# Fitting a nanobody to a Nudix hydrolase surface

How does a binder settle onto a surface where acidic, basic and nonpolar side chains lie close together? A charge that suits one neighbor may repel the next, and covering an oily patch can strip water from polar groups beside it. A nanobody faces this problem on a Nudix hydrolase domain-containing protein from Cunninghamellaceae. All structures here are computed, and every binding outcome is inferred from them rather than measured.

Target sequence: MSTAVISSGTLYEPHSFSPNDANRMTPQPAIVAPTPQLQQNNKLVQQGEETEKKKKKKKGMRHAVGLVVIDPSTKRVLMLSSRKRENAYVLPKGDCQMEPEAERYEDTAFRVLMEAGIKAHNLSRRIAIYTDANKKGKIVGHHAMYECTSFSLLPPPANYDRTRVWVAYDVALRATEDRPMSLMALKNSTLRHNYA

Starting nanobody: QVQLVESGGGLVQAGGSLRLSCAASGFTFSRSFIHWYRQAPGKEREWVAAILGPRGNTHYADSVKGRFTISRDNAKNTVYLQMNSLKPEDTAVYYCNVGKYSLGEPAEEYWGQGTQVTVSS

Co-folded model of the target and the binder:
């Protein structure tokens, strides 16, 4: 099984993966230790002390969360309008907050959803933790992807700049073709078995 | 055992202010997502505000934004709702709410008993 790792020396590169290739992957075991999230033995700012003023600063370890929110009655997936490209949609995603103390991945997931006006009642499961590596193979990020099938809709926050849309599974797959971690999370969600 | 106790409600004239408190125990307070809801007679319970996680990000319903402020004091395990520029439409019983979440399990939701706020014309 090829890793789902995306070399991030140039940032996440859209269009790097074919959805068909991801279909043959086993679910990422994500054995990036299910250590207690970020707040116990991980200095989230893993920048070492390359210092804030040096040009050779090490990039800190990124910790991010993404959500596959499924309306169980319609089998549709929540997507948000992209801030960068008109008529493009993305899964809810956000970085773990590190101050005043590091968020756990699950807490980040609840917060990211709440920021989109989704009060999650639970997270049905963690789909995987995907790793992100630069071209030299150094891990530079972890992306925990969760599934949520139980929630209440709240009004969008004032000045919310994204449109929430609920789309069919195949539409979500096409919308995320250029975002391999989102695509893999969708392909490993509970929708993978039943909703053609 | 999770307990939430609201206080600070009362009768106030339109344009006035009140500060509600929600004293909490039995869970990790500083990491919790704590919400205020309200319910007017004959209406469904309505979400009002939330304070999220250790950074304390806040969110508000449109009907109260700019007038209400949610905050918390971790040393006292207490969440506050500062309500300014009150209107008769704000008349309701106000509840605080927190969820205890386990991965793969339904959340256990906890509610206080509520505190009455009455705004007279």
């Amino acid at each position: 099984m090829s890793t789902a790792v995306i070399s991030s020396g140039t940032l996440y590169e859209p269009h790097s993966f074919s959805p068909n290739d991801a279909n043959r992957m086993t679910p990422q075991p994500a054995i990036v230790a299910p250590t207690p999230q970020l707040q116990q033995n991980n200095k989230l700012v893993q920048q070492g002390e390359e210092t804030e003023k040096k040009k050779k600063k090490k990039k800190g370890m990124r910790h991010a969360v993404g959500l596959v929110v499924i309306d169980p009655s319609t089998k549709r997936v929540l997507m948000l309008s992209s801030r960068k490209r008109e008529n493009a949609y993305v899964l809810p995603k956000g970085d773990c907050q590190m101050e005043p103390e590091a968020e756990r991945y699950e807490d980040t997931a609840f917060r990211v959803l709440m920021e989109a006006g989704i009060k999650a009642h639970n997270l049905s499961r963690r789909i995987a933790i995907y790793t992100d590596a630069n071209k030299k193979g150094k891990i530079v990020g972890h992306h925990a992807m969760y599934e949520c099938t139980s929630f209440s809709l709240l009004p969008p926050p004032a000045n919310y700049d994204r449109t929430r849309v609920w789309v069919a599974y195949d539409v979500a797959l096409r919308a995320t073709e250029d975002r391999p971690m989102s695509l893999m999370a969708l392909k490993n969600s509970t929708l993978r078995h039943n909703y053609a | 055992q999770v307990q939430l106790v609201e206080s600070g409600g009362g009768l106030v004239q339109a344009g006035g202010s009140l500060r509600l408190s929600c004293a909490a125990s039995g869970f990790t307070f500083s990491r919790s997502f704590i919400h205020w809801y309200r319910q007017a007679p004959g209406k469904e319970r309505e979400w009002v505000a939330a304070i999220l996680g250790p950074r304390g990000n806040t969110h508000y319903a449109d009907s109260v934004k700019g007038r209400f402020t949610i905050s918390r004091d971790n040393a006292k395990n207490t969440v506050y709702l500062q309500m300014n520029s009150l209107k008769p439409e704000d008349t309701a019983v106000y509840y605080c709410n927190v969820g205890k979440y386990s991965l793969g399990e339904p959340a256990e939701e906890y509610w206080g008993q509520g505190t009455q706020v009455t705004v007279s014309s």

Numbering runs sequentially along each chain, without an antibody scheme. Residues belong to the nanobody unless marked as the target's. Each mutant is compared with its parent, the best design so far.

## 1. P54→V and G104→D

Which way, if any, do P54→V and G104→D move predicted binding? Sharply downward.

In the parent, P54 in CDR2 rests against target P100 and E101, while G104 in CDR3 forms a backbone hydrogen bond with target L123. The mutant cannot be placed reliably, so its contacts offer no explanation.

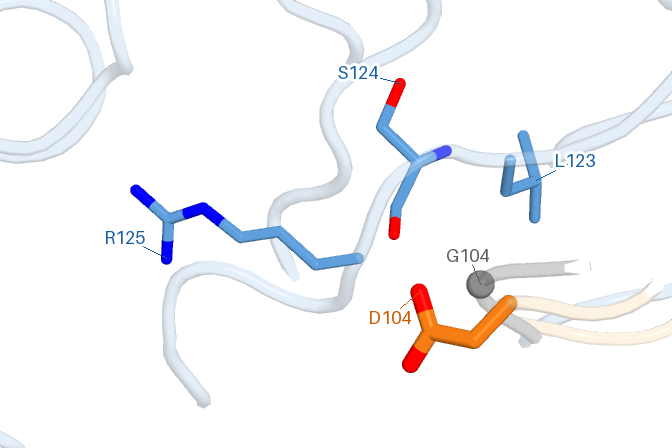
G104→D near target L123, S124 and R125, with the old residue gray, the new one orange and target residues blue. Dashes in these pictures mark polar contacts in a single prediction; a bond that most other predictions lack is treated as absent in the text.

## 2. S30→R and R55→S

Is a colleague right to expect poorer binding from S30→R with R55→S? No, predicted binding is stronger, and this mutant becomes the parent.

In CDR1, R30 turns a glancing contact with target E101 into a salt bridge. In CDR2, S55 gives up packing against target Q97 and a hydrogen bond to the target E99 backbone. The new charge pair plausibly helps, but neither mutation is tested alone.

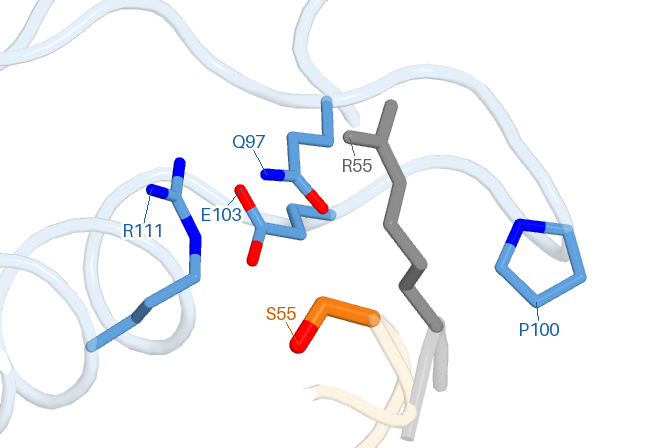
R55→S near target Q97, P100, E103 and R111, with the parent overlaid on the new pose.

## 3. P54→V and N57→R

Would P54→V with N57→R hurt the nanobody's grip? No, predicted binding holds steady, and the parent stays.

R57 in CDR2 gains a salt bridge to target E115 and a hydrogen bond to target Q97, but approaches the target's positive R111. V54 loses target D107, and R31 loses its bridge to target E101. Gains and losses may cancel.

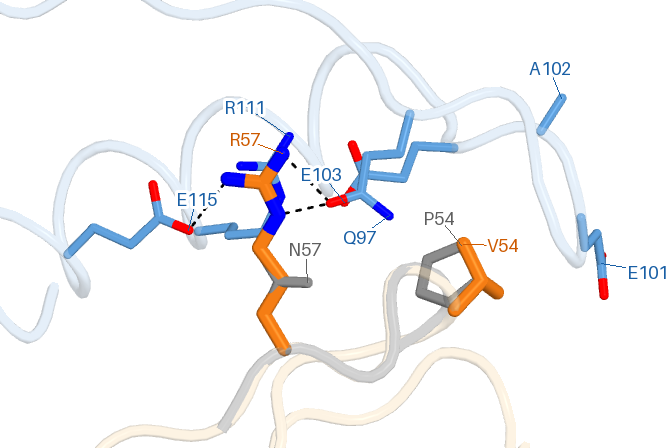
P54→V and N57→R near target Q97, E101, E103, R111 and E115, parent overlaid.

## 4. K100→R and L103→F

Where do K100→R and L103→F take predicted binding? Far downward.

Neither residue at CDR3 position 100 holds a lasting contact. L103 nestles against target L123, R125 and Y146, whereas phenylalanine trades target L123 for target R126 as the nanobody shifts. The ring may fit this patch poorly.

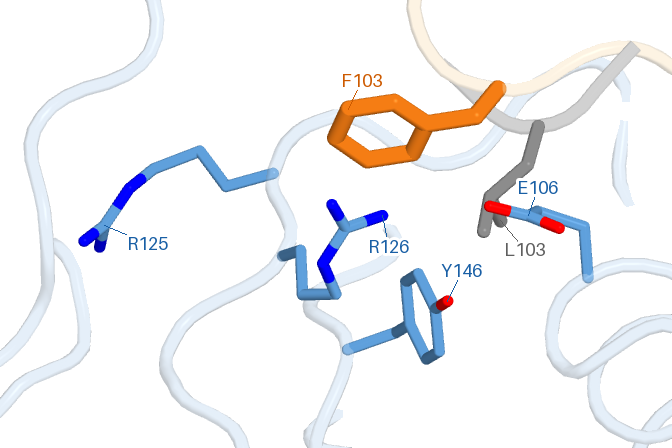
L103→F near target E106, R125, R126 and Y146, parent overlaid.

## 5. P54→V and L103→F

Is it true that P54→V with L103→F binds more poorly than the parent? Yes, according to the prediction.

F103 again leaves target L123, now lying against target E106, R126 and Y146, and V54 loses target D107. L103→F recurs with a different companion, which casts suspicion on the larger side chain.

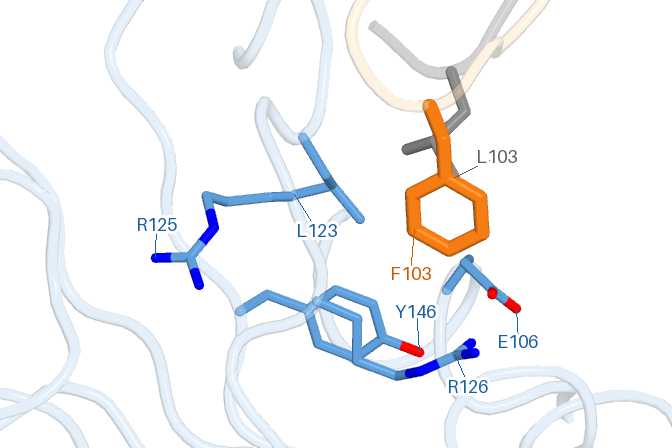
L103→F near target E106, L123, R125, R126 and Y146.

## 6. N57→R and G104→L

Would N57→R with G104→L loosen the grip? Yes, modelled binding weakens.

R57 again pairs with target E115, but backbone hydrogen bonds from position 104 to target L123 and from A107 to target H121 disappear. Glycine may permit a backbone shape that leucine disfavors.

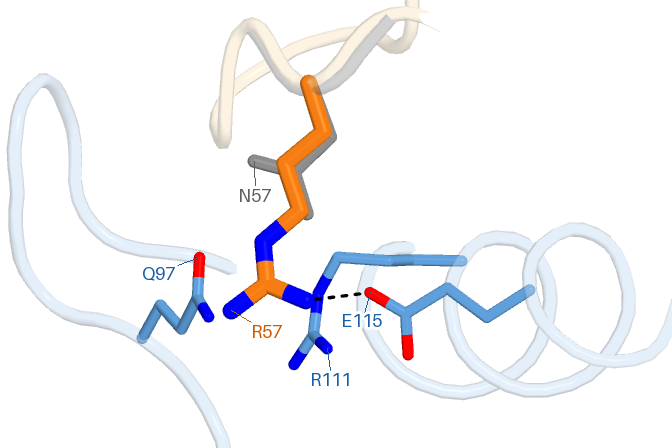
N57→R near target Q97, R111 and E115, parent overlaid.

## 7. F33→L and P106→Q

In what direction, if any, do F33→L and P106→Q move predicted affinity? Steeply downward.

F33 in CDR1 lies against the target's helical F110 and R111, while leucine meets target M114 in a shifted pose. Position 106 only grazes target N122 either way. Lost aromatic packing or a looser CDR3 without proline could contribute.

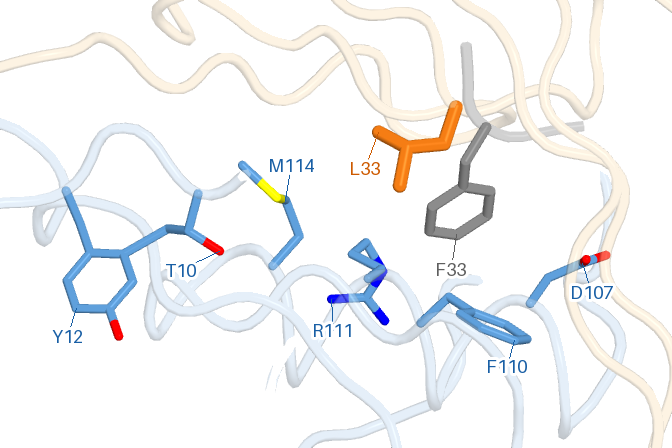
F33→L near target D107, F110, R111 and M114.

## 8. F33→P and K100→R

A colleague expects F33→P with K100→R to bind more poorly; is that so? No, predicted binding is comparable, and the parent is kept.

Neither new residue engages the target consistently, and A107 loses its backbone bond to target H121. The contacts do not explain this tolerance, and lost F33 packing alone cannot account for the previous result.

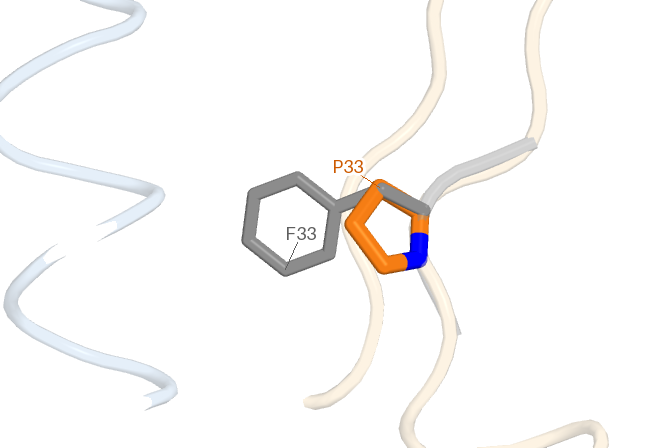
F33→P, parent overlaid, with no target residue close enough to draw.

## 9. R30→M and L103→A

Would R30→M with L103→A harm binding? Yes, the predicted loss is large.

Methionine touches target E101 but cannot pair with its charge, and R31 loses its bridge there too. Alanine falls short of target L123, R125 and Y146. Both electrostatic and packing losses probably matter.

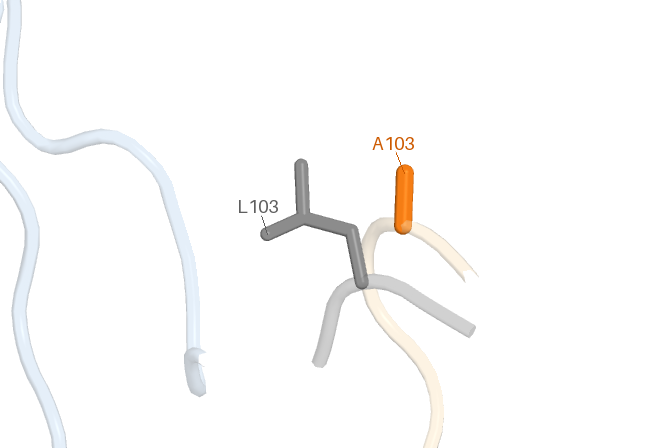
L103→A, parent overlaid, with no target residue close enough to draw.

## 10. R30→N and V98→Y

Which way, if any, does predicted binding go with R30→N and V98→Y? Downward.

The short, neutral asparagine forfeits the salt bridge to target E101. That is a plausible cause, although CDR3 position 98, which has no stable target contact before or after, could act indirectly.

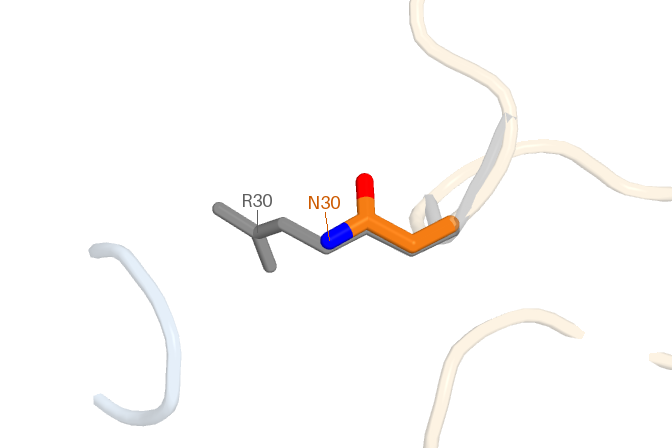
R30→N, parent overlaid, with no target residue close enough to draw.

## 11. G56→R and N57→R

Is a colleague right that G56→R with N57→R binds more poorly? No, it is predicted to bind more strongly, and it becomes the parent.

Where glycine makes no lasting contact, R56 lies against target P100 and forms a salt bridge with target E101. R57 bonds to target Q97 and E115 despite the nearby positive charge of target R111. As the pose adjusts, P54 gains a backbone bond to target E101 and A107 loses its bond to target H121. Long, positive side chains seem to suit these acids, though the credit cannot be divided.

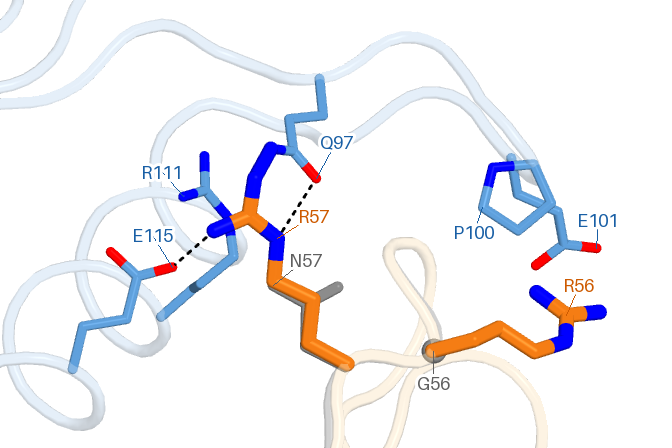
G56→R and N57→R near target Q97, P100, E101, R111 and E115.

## 12. P54→V and G104→L

Would P54→V with G104→L hurt the new parent's grip? Yes, computed binding weakens.

V54 loses the backbone bond to target E101 and contact with target D107. L104 loses the backbone bond to target L123, and although S102 picks one up, L103 slips off target R125. Both loops may depend on the backbone shapes that proline and glycine favor.

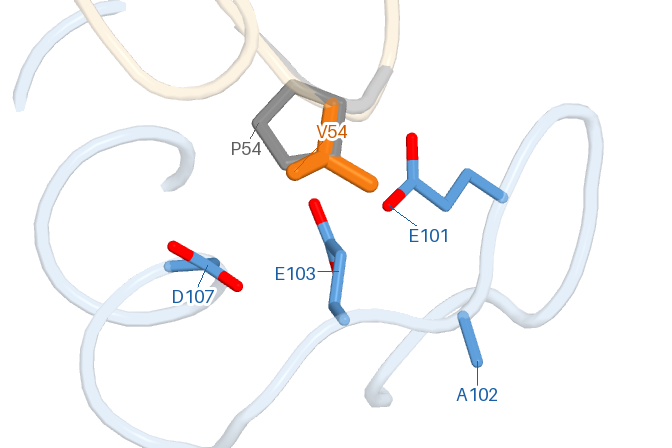
P54→V near target E101, A102, E103 and D107, parent overlaid.

## 13. R31→Y and S102→A

Where do R31→Y and S102→A send predicted affinity? Sharply downward.

R31 in CDR1 pairs with target D107 and hydrogen-bonds to the target A102 backbone. Tyrosine keeps only the packing against target R104, while contacts at position 102 stay marginal. The lost polar bonds apparently outweigh any relief from repulsion by target R104.

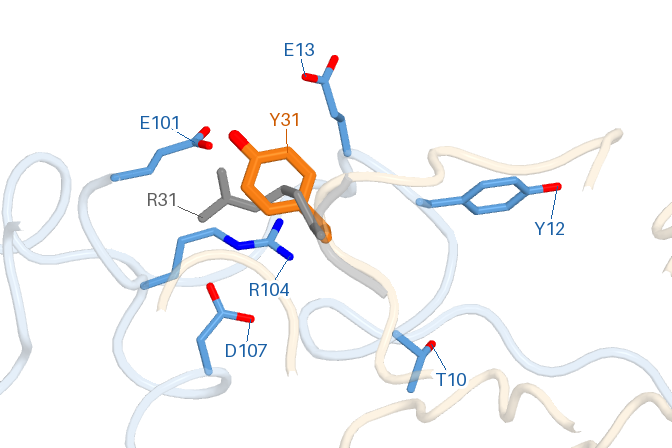
R31→Y near target E101, R104 and D107, parent overlaid.

## 14. P54→N and R56→N

Is it true that P54→N with R56→N binds more poorly? Yes, far more poorly in the prediction.

N54 loses proline's packing and the backbone bond to target E101, and N56 lets go of target P100 and E101. Polarity alone seems a poor substitute for shape, reach and charge along this acidic loop.

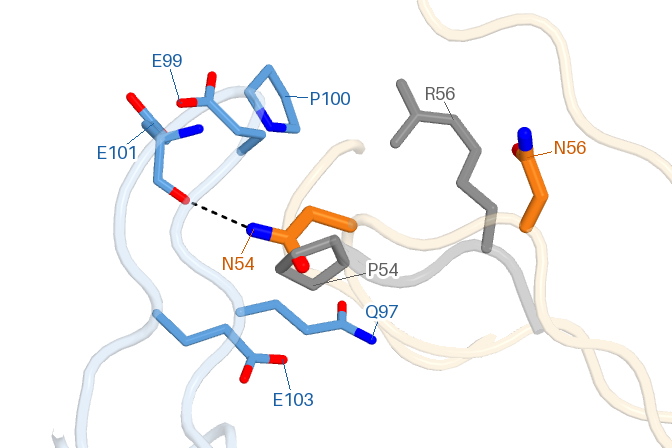
P54→N and R56→N near target Q97, P100, E101 and E103, parent overlaid.

## 15. R30→K and L52→I

Would R30→K with L52→I weaken the hold? Yes, predicted binding declines.

Lysine touches target E101 without forming arginine's salt bridge. I52 in CDR2 still meets target R111 and M114, yet P54 and R56 lose their bonds to target E101. Even conservative mutations appear able to unsettle this network.

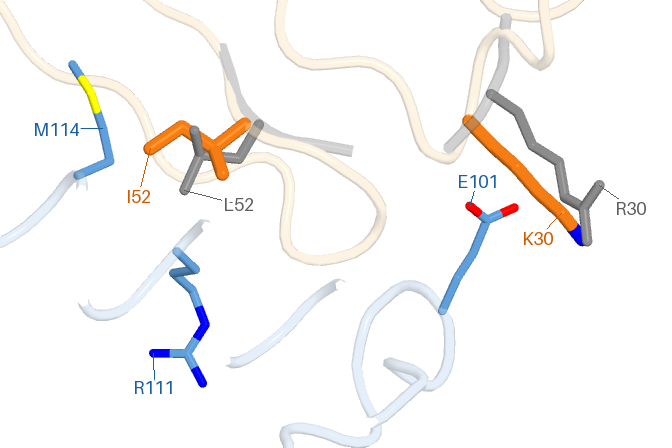
R30→K and L52→I near target E101, R111 and M114.

## 16. L52→V and P54→L

In what direction, if any, do L52→V and P54→L move modelled binding? Downward.

The shorter V52 loses target M114. L54 loses target D107 and the backbone bond to target E101, and R56 comes away from target P100 and E101. CDR2 probably sits less snugly as a whole.

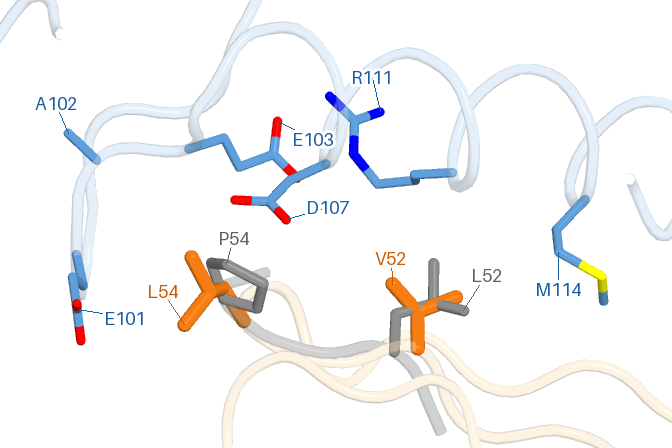
L52→V and P54→L near target E101, E103, D107, R111 and M114.

## 17. S55→D and E105→R

Does S55→D with E105→R bind more poorly, as a colleague suspects? Yes, by a wide predicted margin.

Aspartate replaces a lightly touching serine and brings negative charge near target E115. In CDR3, R105 loses the backbone hydrogen bond to target N122. The pose moves, and R31 swaps target D107 for target E103. Repulsion and the lost bond are both plausible causes.

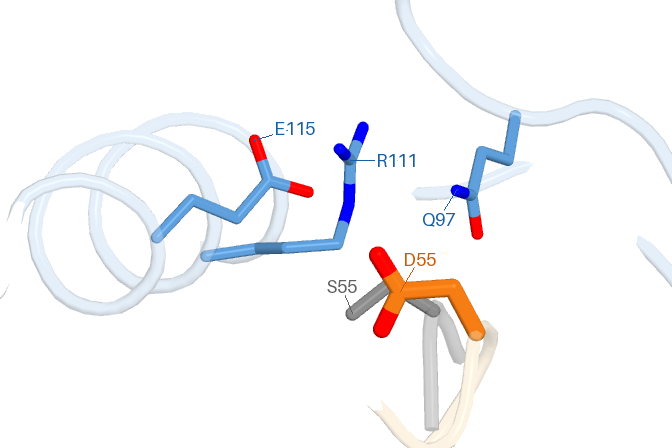
S55→D near target Q97, R111 and E115, parent overlaid.

## 18. F33→R and L52→F

Would F33→R with L52→F hurt the grip? Yes, predicted binding is much weaker.

In the parent, F33 and L52 together cover target F110, R111 and M114. No dependable pose emerges for the mutant, so repulsion from target R111 and crowding by the new ring remain conjectures.

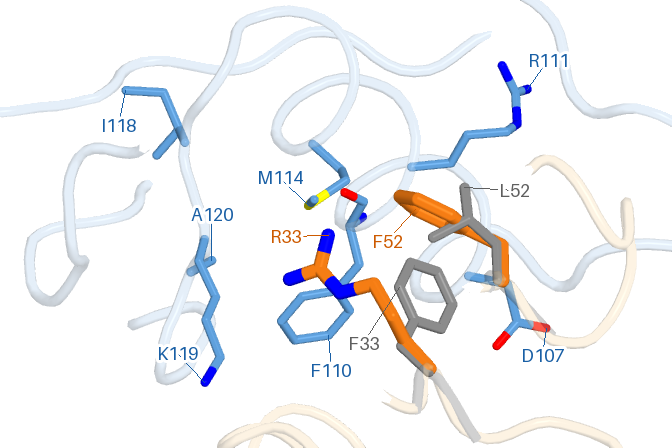
F33→R and L52→F laid onto the parent's pose, near target D107, F110, R111 and M114.

## The resulting design

The best design is mutant 11, which carries S30→R, R55→S, G56→R and N57→R. Its interface is confidently modelled, and its predicted binding is far better than the starting nanobody's.

Final sequence: QVQLVESGGGLVQAGGSLRLSCAASGFTFRRSFIHWYRQAPGKEREWVAAILGPSRRTHYADSVKGRFTISRDNAKNTVYLQMNSLKPEDTAVYYCNVGKYSLGEPAEEYWGQGTQVTVSS

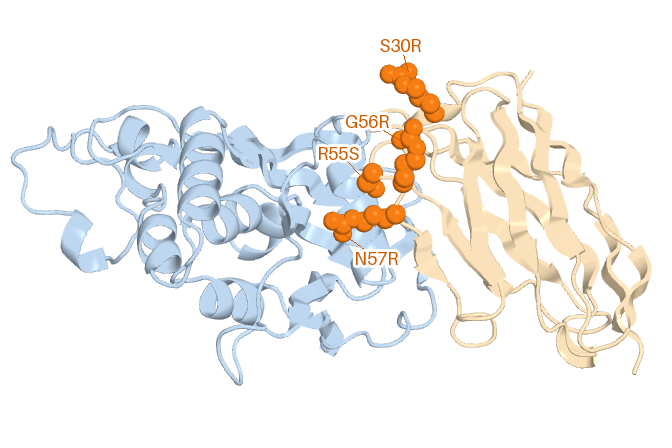
The whole final complex, with the target pale blue, the nanobody pale orange and side chains that differ from the start as orange spheres.

## What this target wants

The predictions favor arginines at 30, 31, 56 and 57, facing target E101, D107 and E115, with a small, neutral serine at 55. They favor leucine at 52 against target R111 and M114, and at 103 against target L123, R125 and Y146. P54 and G104 supply backbone bonds to target E101 and L123, respectively. Y37, N97 and E109 make polar contacts with target K119, though no mutant tests them.

Because the mutations come in pairs, individual blame is tentative, and position 33 is ambiguous: a mutant with proline holds level, while those with leucine or arginine fall far behind. Overall, the predictions argue against replacing the arginines that face the acids, putting negative charge at 55, resizing the leucines, or giving up the proline at 54 or the glycine at 104.